# Tuning a helical minibinder against a Tenacibaculum CYTH domain protein

The target is a CYTH domain-containing protein from Tenacibaculum: MRIENYKIADWEVLETGVFLDENEGWILIKSIPSDYQLDGFKLLNKNHIVEISKVENSSVIQKVIELKEIKVQNPNDFKFDNTIEILKRLEAKYGCFEFQDEVEEELFYGTLGEYDDKSFSIDFIKSDGTIDLDFDEVFEMKDIRTISFESNYFNSISLLYNHCKKNRK

The starting binder, 75 residues long: GDDDELEEALRQYISNVARDVMDEARDDYFAAKRRYRQNGGNSEDAEELARREAEKEAAKQVFYKAWHRWIEARR

The predicted pose of the binder on its target:
């Protein structure tokens, strides 16, 4: 199994994960946010990756995965596509999506708002699962660095949001 | 009627103008972001970095407003 570090331009923290698949624009990984913790899937925009390197303790990480009998597999029904289509499919499957644009520290949860060939807006989901009605940011597809799903945190936000949506008129 | 056709033509014109304004604002914002990124936090040019950050922020607000006006105009 390939356990790699991905350096995203201008970001301080490396993205670490098990390589699963790739196309022309994206790399799909099973995320390793800490040494022995696998948590969710992440798409990395190839246009913003400046270095890929080996993880020094990758053999130990792989041994722990094997001893825990964790199956590292591609996510069910995932298909590579352009940014908007990926976001639409994630929204359809989970009720929402998560991405990062230029700022490493900012995670955006939402559902798709308006879009054209270059830009899109979202209905922003706060950490308690409710919509931020004052959110006015517009995102550029080529600035999107990551799209994530099925982490513990993602699943919690999705659960909260879907619960709040059912209880609205 | 003729009044309905004139109203539709005016609505399309307003929508096209809003789209042109938004496209230009987006290009200006992209250019301002590029200029800011190229300077990369060089402390020797602190006044220039602050100027570029202010230009980027101002262009961002113009673009966001133009985007929302365009979305409203096409409804």
């Amino acid at each position: 199994m390939r356990i790699e570090n991905y350096k995203i331009a201008d970001w301080e923290v490396l993205e670490t994960g098990v390589f699963l698949d790739e196309n022309e624009g994206w790399i799909l990984i099973k995320s390793i946010p800490s040494d022995y913790q696998l948590d969710g899937f992440k798409l990395l925009n190839k246009n913003h990756i400046v270095e890929i390197s080996k993880v020094e303790n990758s053999s130990v990480i792989q041994k722990v995965i094997e001893l825990k009998e964790i199956k590292v597999q591609n996510p069910n029904d995932f298909k590579f596509d352009n940014t908007i289509e990926i976001l639409k499919r994630l929204e359809a499957k989970y009720g929402c999506f998560e991405f990062q644009d230029e700022v490493e520290e900012e995670l955006f949860y939402g559902t798709l708002g308006e879009y054209d060939d270059k830009s899109f807006s979202i209905d922003f989901i706060k950490s308690d699962g409710t919509i931020d009605l004052d959110f006015d940011e517009v995102f550029e597809m080529k600035d999107i660095r990551t799209i994530s799903f099925e982490s513990n945190y993602f699943n919690s936000i999705s659960l909260l949001y879907n619960h709040c949506k059912k209880n609205r008129k | 009627g003729d009044d309905d056709e004139l109203e539709e033509a005016l609505r399309q014109y307003i929508s096209n103008v809003a789209r042109d304004v938004m496209d230009e604002a987006r290009d200006d914002y992209f250019a301002a972001k590029r200029r800011y990124r190229q300077n990369g936090g060089n402390s020797e040019d602190a006044e220039e970095l602050a100027r570029r950050e202010a230009e980027k922020e101002a262009a961002k607000q113009v673009f966001y407003k133009a985007w929302h006006r365009w979305i409203e105009a096409r409804r």

The site is largely acidic. The binder's first helix faces target residues E102, D116 to S119, E140 and D143, while its second lies across E114 to S121 and D136 to V138. Every structure and binding outcome here comes from computation, with nothing measured. Each round is compared with the parent, the best design up to that point.

## Round 1: D28R + A31S

Binder residues D28 and A31, in helix 1, make no lasting contact with the target. How would affinity compare with D28R + A31S?

Predicted affinity is roughly unchanged, and the parent stays. Neither new side chain engages the target, so the added positive charge probably has no partner within reach.

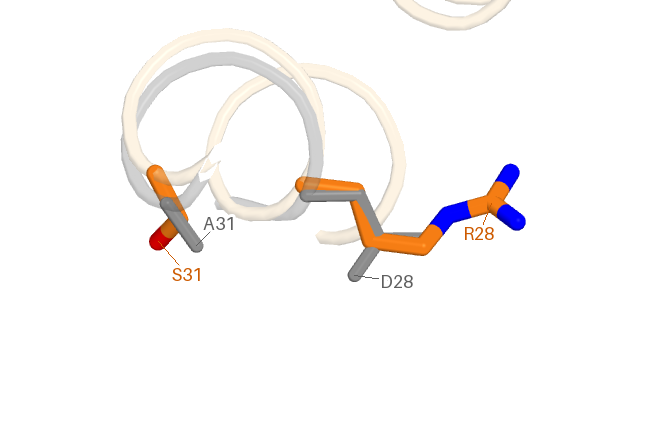
D28R + A31S, with no target residue near enough to draw; close-ups show old side chains in gray, new ones in orange and target residues in blue. Only one of the repeated predictions is pictured each time, with dashes for its possible hydrogen bonds; only those that persist from model to model count as bonds in the text.

## Round 2: R26V + R37H

In helix 1, the binder's R26 forms a salt bridge with target D116, hydrogen-bonds to S119 and lies against the like-charged K118. R37 pairs with E102. Would R26V + R37H lose grip?

Yes, the predicted grip loosens greatly, and the parent stays. The variant cannot be placed reliably on the target. Removing positive charge from this acidic surface is a plausible cause, though either mutation could be responsible.

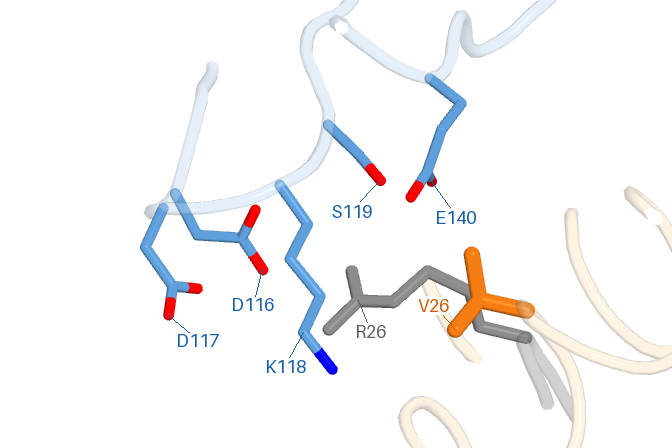
R26V beside target D116, D117, K118, S119 and E140.

## Round 3: R19E + F30W

Also in helix 1, R19 pairs with target D116 and D117, and F30 rests on E140. Is there any binding benefit from R19E + F30W?

No benefit and no harm are predicted, so the parent stays. E19 has no persistent partner, while W30 covers E140 and K142. The larger ring may offset the lost salt bridges, or those may matter little in this parent.

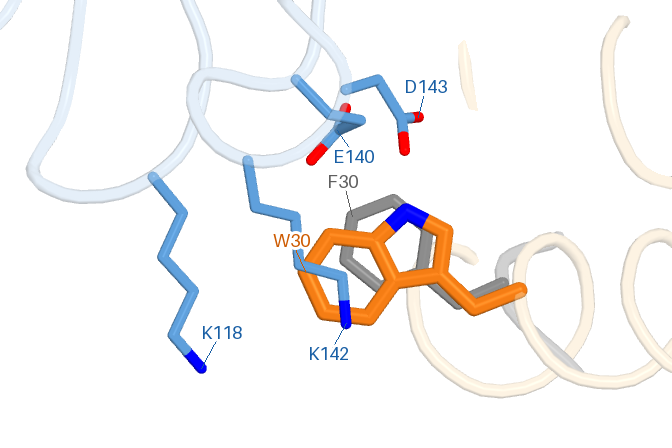
F30W near target K118, E140, K142 and D143.

## Round 4: F30Y + H68R

The binder's F30 rests on target E140, and H68, in helix 2, hydrogen-bonds to the backbone of D136. How does F30Y + H68R rate?

Beneficial, by prediction, and it becomes the parent. Y30 touches E140, K142 and D143 and hydrogen-bonds to D143, while R68 keeps the backbone bond. Elsewhere, R26 trades D116 for E140, and Y64 and W67 gain hydrogen bonds. A hydroxyl and a positive charge should both suit acidic neighbours, but their contributions cannot be separated.

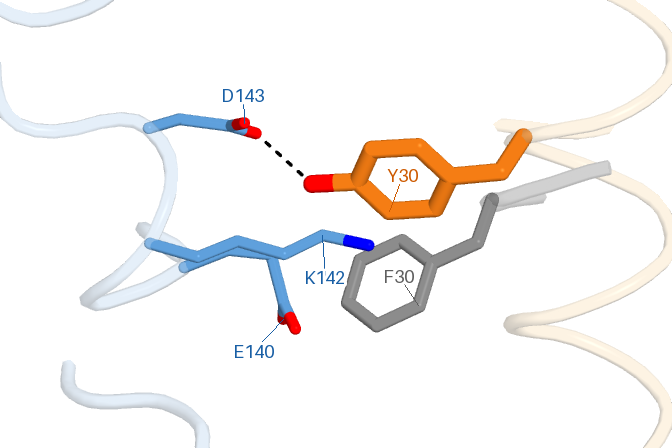
F30Y beside target E140, K142 and D143.

## Round 5: E57D + I71M

In helix 2, E57 has no regular target partner and I71 leans on target E114. Is it true that E57D + I71M binds more poorly, or does it hold up?

It is predicted to bind more poorly, and the parent stays. D57 remains unengaged. M71 reaches D116 as well as E114, and R26 regains D116, but the binder's R74 loses its salt bridge with E114. Methionine may disturb that pairing, or aspartate may weaken the helix.

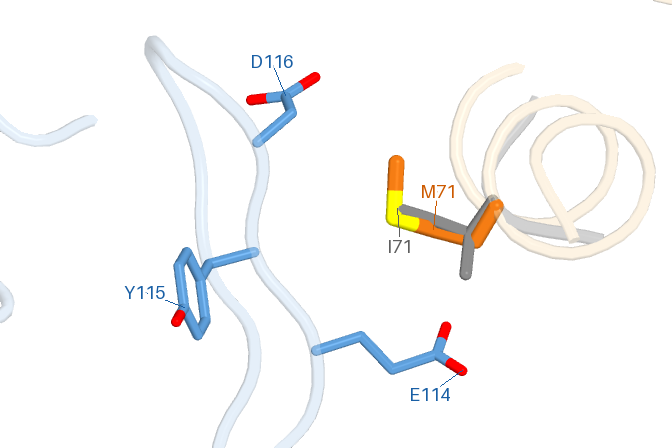
I71M beside target E114, Y115 and D116.

## Round 6: I71Y + R74H

Near the end of helix 2, I71 touches target E114, while R74 pairs with E114 and hydrogen-bonds to the backbone of Y115. What does I71Y + R74H do to recognition?

Predicted recognition suffers badly, and the parent stays. No dependable binding position emerges. Histidine is shorter than arginine and mostly neutral, and tyrosine may crowd E114, so both could undermine the same anchor.

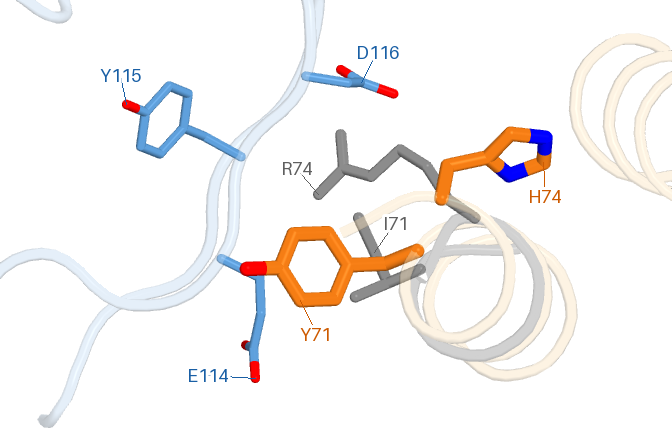
I71Y + R74H around target E114, Y115 and D116.

## Round 7: S43E + Y64K

In helix 2, S43 makes no sustained contact. Y64 lies across target D136, E137 and V138 and hydrogen-bonds to E137. How would affinity compare with S43E + Y64K?

Predicted affinity is higher, making this the new parent. K64 forms salt bridges with D136 and E137 and still touches V138. E43 stays out of contact, so lysine's match to the acidic loop is the likelier, though unproven, explanation. In helix 1, R19 pairs with D116 and takes over R26's contacts with K118 and S119.

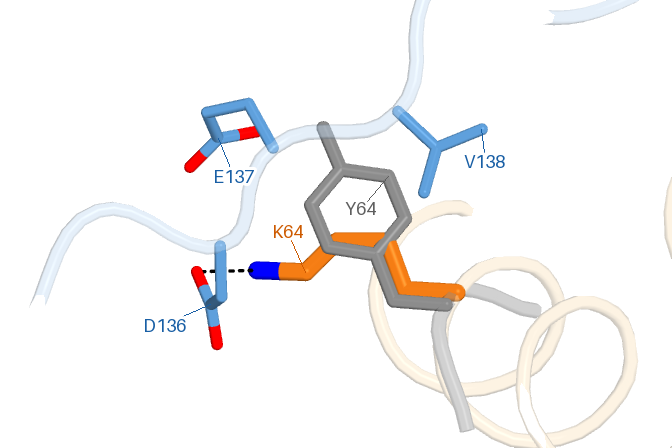
Y64K beside target D136, E137 and V138.

## Round 8: M22T + W67H

M22, in helix 1, rests against target E140. W67, in helix 2, spreads over E114, Y115, S119, F120, S121 and V138 and hydrogen-bonds to D116. Would M22T + W67H lose grip?

Yes, a large loss is predicted, and the parent stays. The modelled placement is too uncertain to read contacts from. Histidine's small ring probably cannot cover tryptophan's footprint, although shortening M22 may contribute.

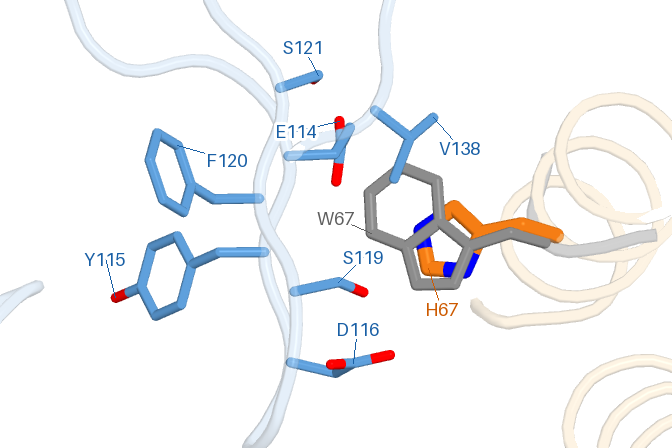
W67H among target E114, Y115, D116, S119, F120, S121 and V138.

## Round 9: D23W + R68N

D23, in helix 1, pairs with target K142 but sits near the like-charged E140. R68 touches D136 and hydrogen-bonds to its backbone. Is there any benefit from D23W + R68N?

None: it is predicted to be a serious liability, and the parent stays. W23 lies on E140, K142 and D143, while N68 only grazes V138. The binder's R26 loses E102 and E140. Tryptophan may displace that arginine, and asparagine seems too short to hold D136.

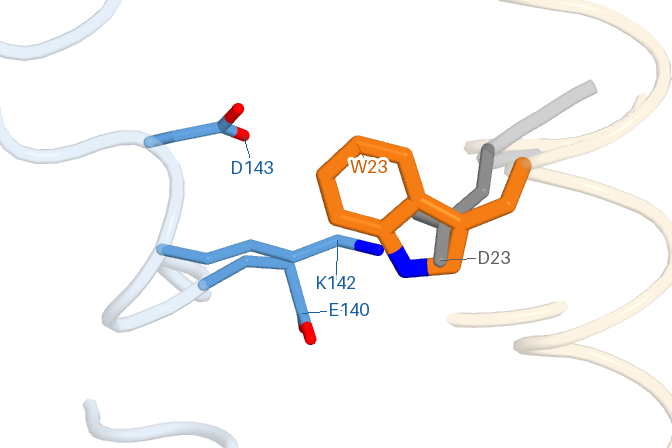
D23W beside target E140, K142 and D143.

## Round 10: R19E + R26E

The binder's R19 now pairs with target D116 and E140, touches K118 and hydrogen-bonds to S119. R26 pairs with E140 and D143 and touches E102, with K142 nearby. How does R19E + R26E rate?

Very harmful, by prediction, so the parent stays. E19 pairs with K118 but neighbours E140, and E26 faces E102, E140 and D143. R74 also loses its hold. Repulsion at 26 is the chief suspect, since R19E was tolerated in round 3, albeit in a different parent and alongside F30W.

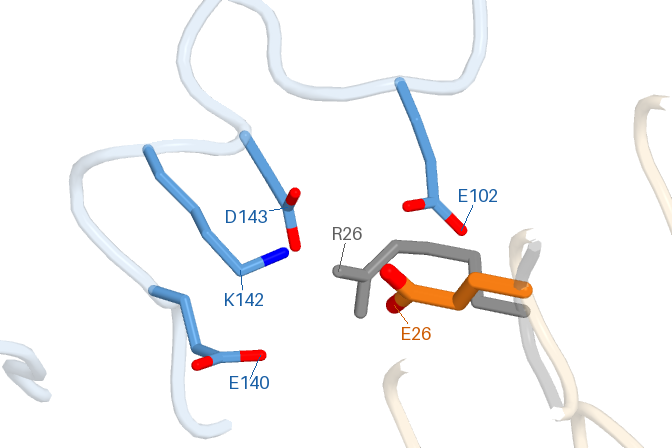
R26E among target E102, E140, K142 and D143.

## Round 11: D23P + Y30L

The binder's D23 pairs with target K142, close to E140. In this parent, Y30 touches D10 and E102 and hydrogen-bonds to E102. Is it true that D23P + Y30L binds more poorly, or does it hold up?

Much poorer binding is predicted, and the parent stays. No trustworthy complex is obtained. Proline probably disrupts helix 1, and leucine lacks the aromatic ring shared by every residue tolerated at 30.

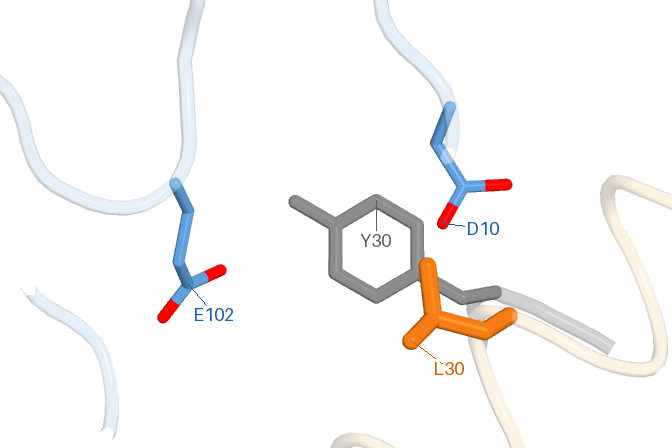
Y30L near target D10 and E102, with the variant overlaid on the parent's pose.

## Round 12: R19L + W67L

The binder's R19 engages target D116, K118, S119 and E140, while W67 spans the patch from E114 to S121, plus V138. What does R19L + W67L do to recognition?

Predicted recognition falls sharply, and the parent stays. The variant finds no convincing position. Leucine offers neither arginine's charge nor tryptophan's breadth. Together with round 8, this suggests that 67 needs a large ring, though neither round changes it alone.

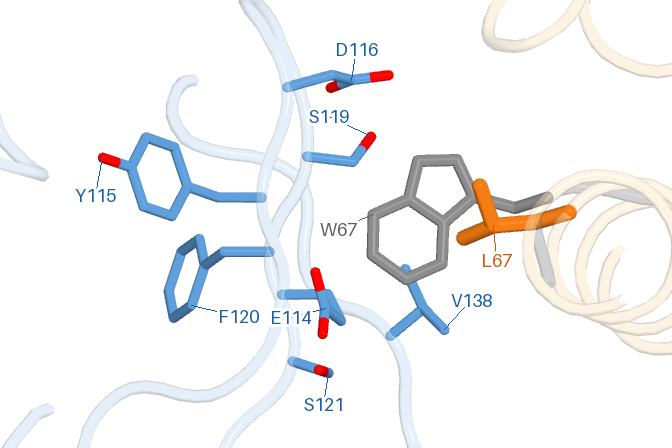
W67L, overlaid on the parent's pose, among target E114, Y115, D116, S119, F120, S121 and V138.

## Round 13: R19H + K64S

The binder's R19 forms salt bridges with target D116 and E140, and K64 with D136 and E137. How would affinity compare with R19H + K64S?

Predicted affinity is far lower, and the parent stays. H19 touches and hydrogen-bonds to E140, while S64 touches V138 and bonds to its backbone. R74 again lets go of E114 and Y115. These neutral contacts apparently cannot replace salt bridges lost from both helices.

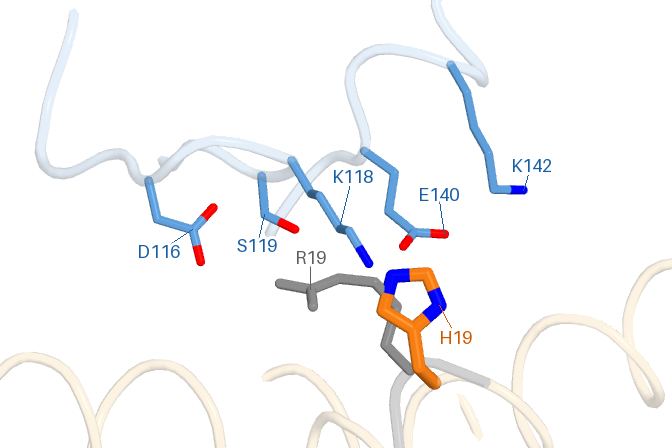
R19H near target D116, K118, S119, E140 and K142.

## Round 14: F63L + R68T

In helix 2, F63 sits against target V138, and R68 holds the backbone of D136. Would F63L + R68T lose grip?

Yes, the predicted grip is much looser, and the parent stays. L63 merely brushes E140, and T68 has no stable contact. R19 loses D116 and M22 loses E140. The smaller side chains probably leave the loop around V138 poorly supported.

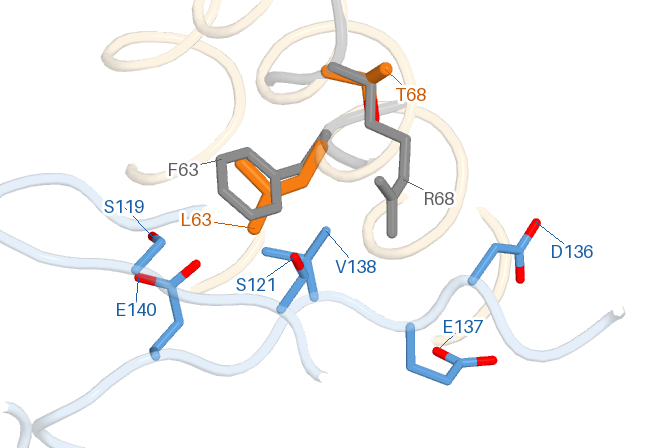
F63L + R68T near target S119, S121, D136, E137, V138 and E140.

## Round 15: R26K + R68W

The binder's R26 touches target E102 and pairs with E140 and D143, close to the like-charged K142. R68 touches D136 and bonds to its backbone. Is there any benefit from R26K + R68W?

Yes, a benefit is predicted, and this becomes the parent. K26 pairs with E102, E140 and D143, although the binder's K56 loses its salt bridge with E102. W68 keeps the backbone bond and also covers E114, S121 and V138. Either mutation could explain the gain. Histidine, arginine and tryptophan all make that bond at 68, suggesting that reach and a hydrogen-bond donor matter more than charge.

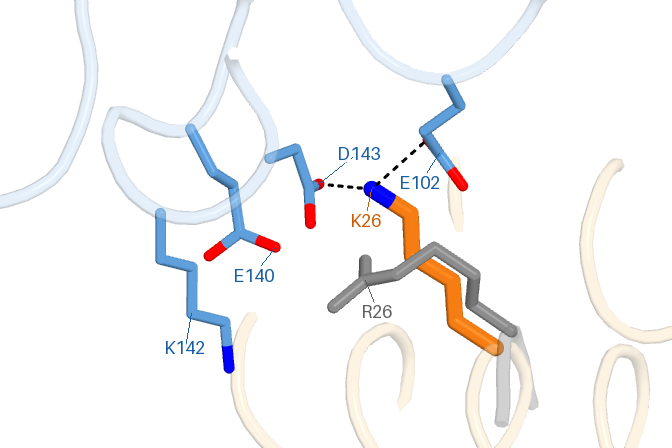
R26K among target E102, E140, K142 and D143.

## What does this target want from a binder?

The best design comes from round 15. It carries R26K + F30Y + S43E + Y64K + H68W and is predicted to bind far better than the start, with a confidently modelled interface.

Its sequence: GDDDELEEALRQYISNVARDVMDEAKDDYYAAKRRYRQNGGNEEDAEELARREAEKEAAKQVFKKAWWRWIEARR

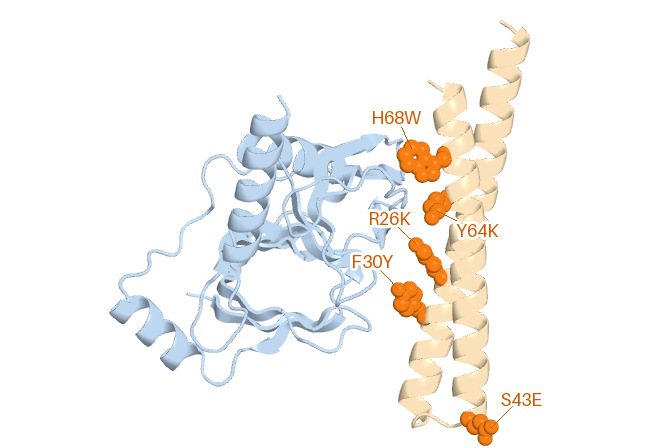
The final complex, with the target pale blue, the binder pale orange and side chains changed from the start as orange spheres.

The predictions favor an aromatic centre surrounded by positive charge, though paired mutations leave individual contributions uncertain. On helix 2, that means W67 over the target's E114 to S121 stretch, F63 against V138, and a large hydrogen-bond donor such as W68 reaching the D136 backbone. Around them, K64 suits D136 and E137, while I71 and R74 hold E114.

On helix 1, they favor a positive residue at 26 for target E102, E140 and D143, and an aromatic at 30, with tyrosine adding a hydrogen bond. R19 serves D116 and E140 in the later designs, although an early one tolerates its loss.

The predictions argue against an acidic or small hydrophobic residue at 26, smaller side chains at 63, 67 and 68, proline or bulk at 23, and changes that break R74's pairing with E114.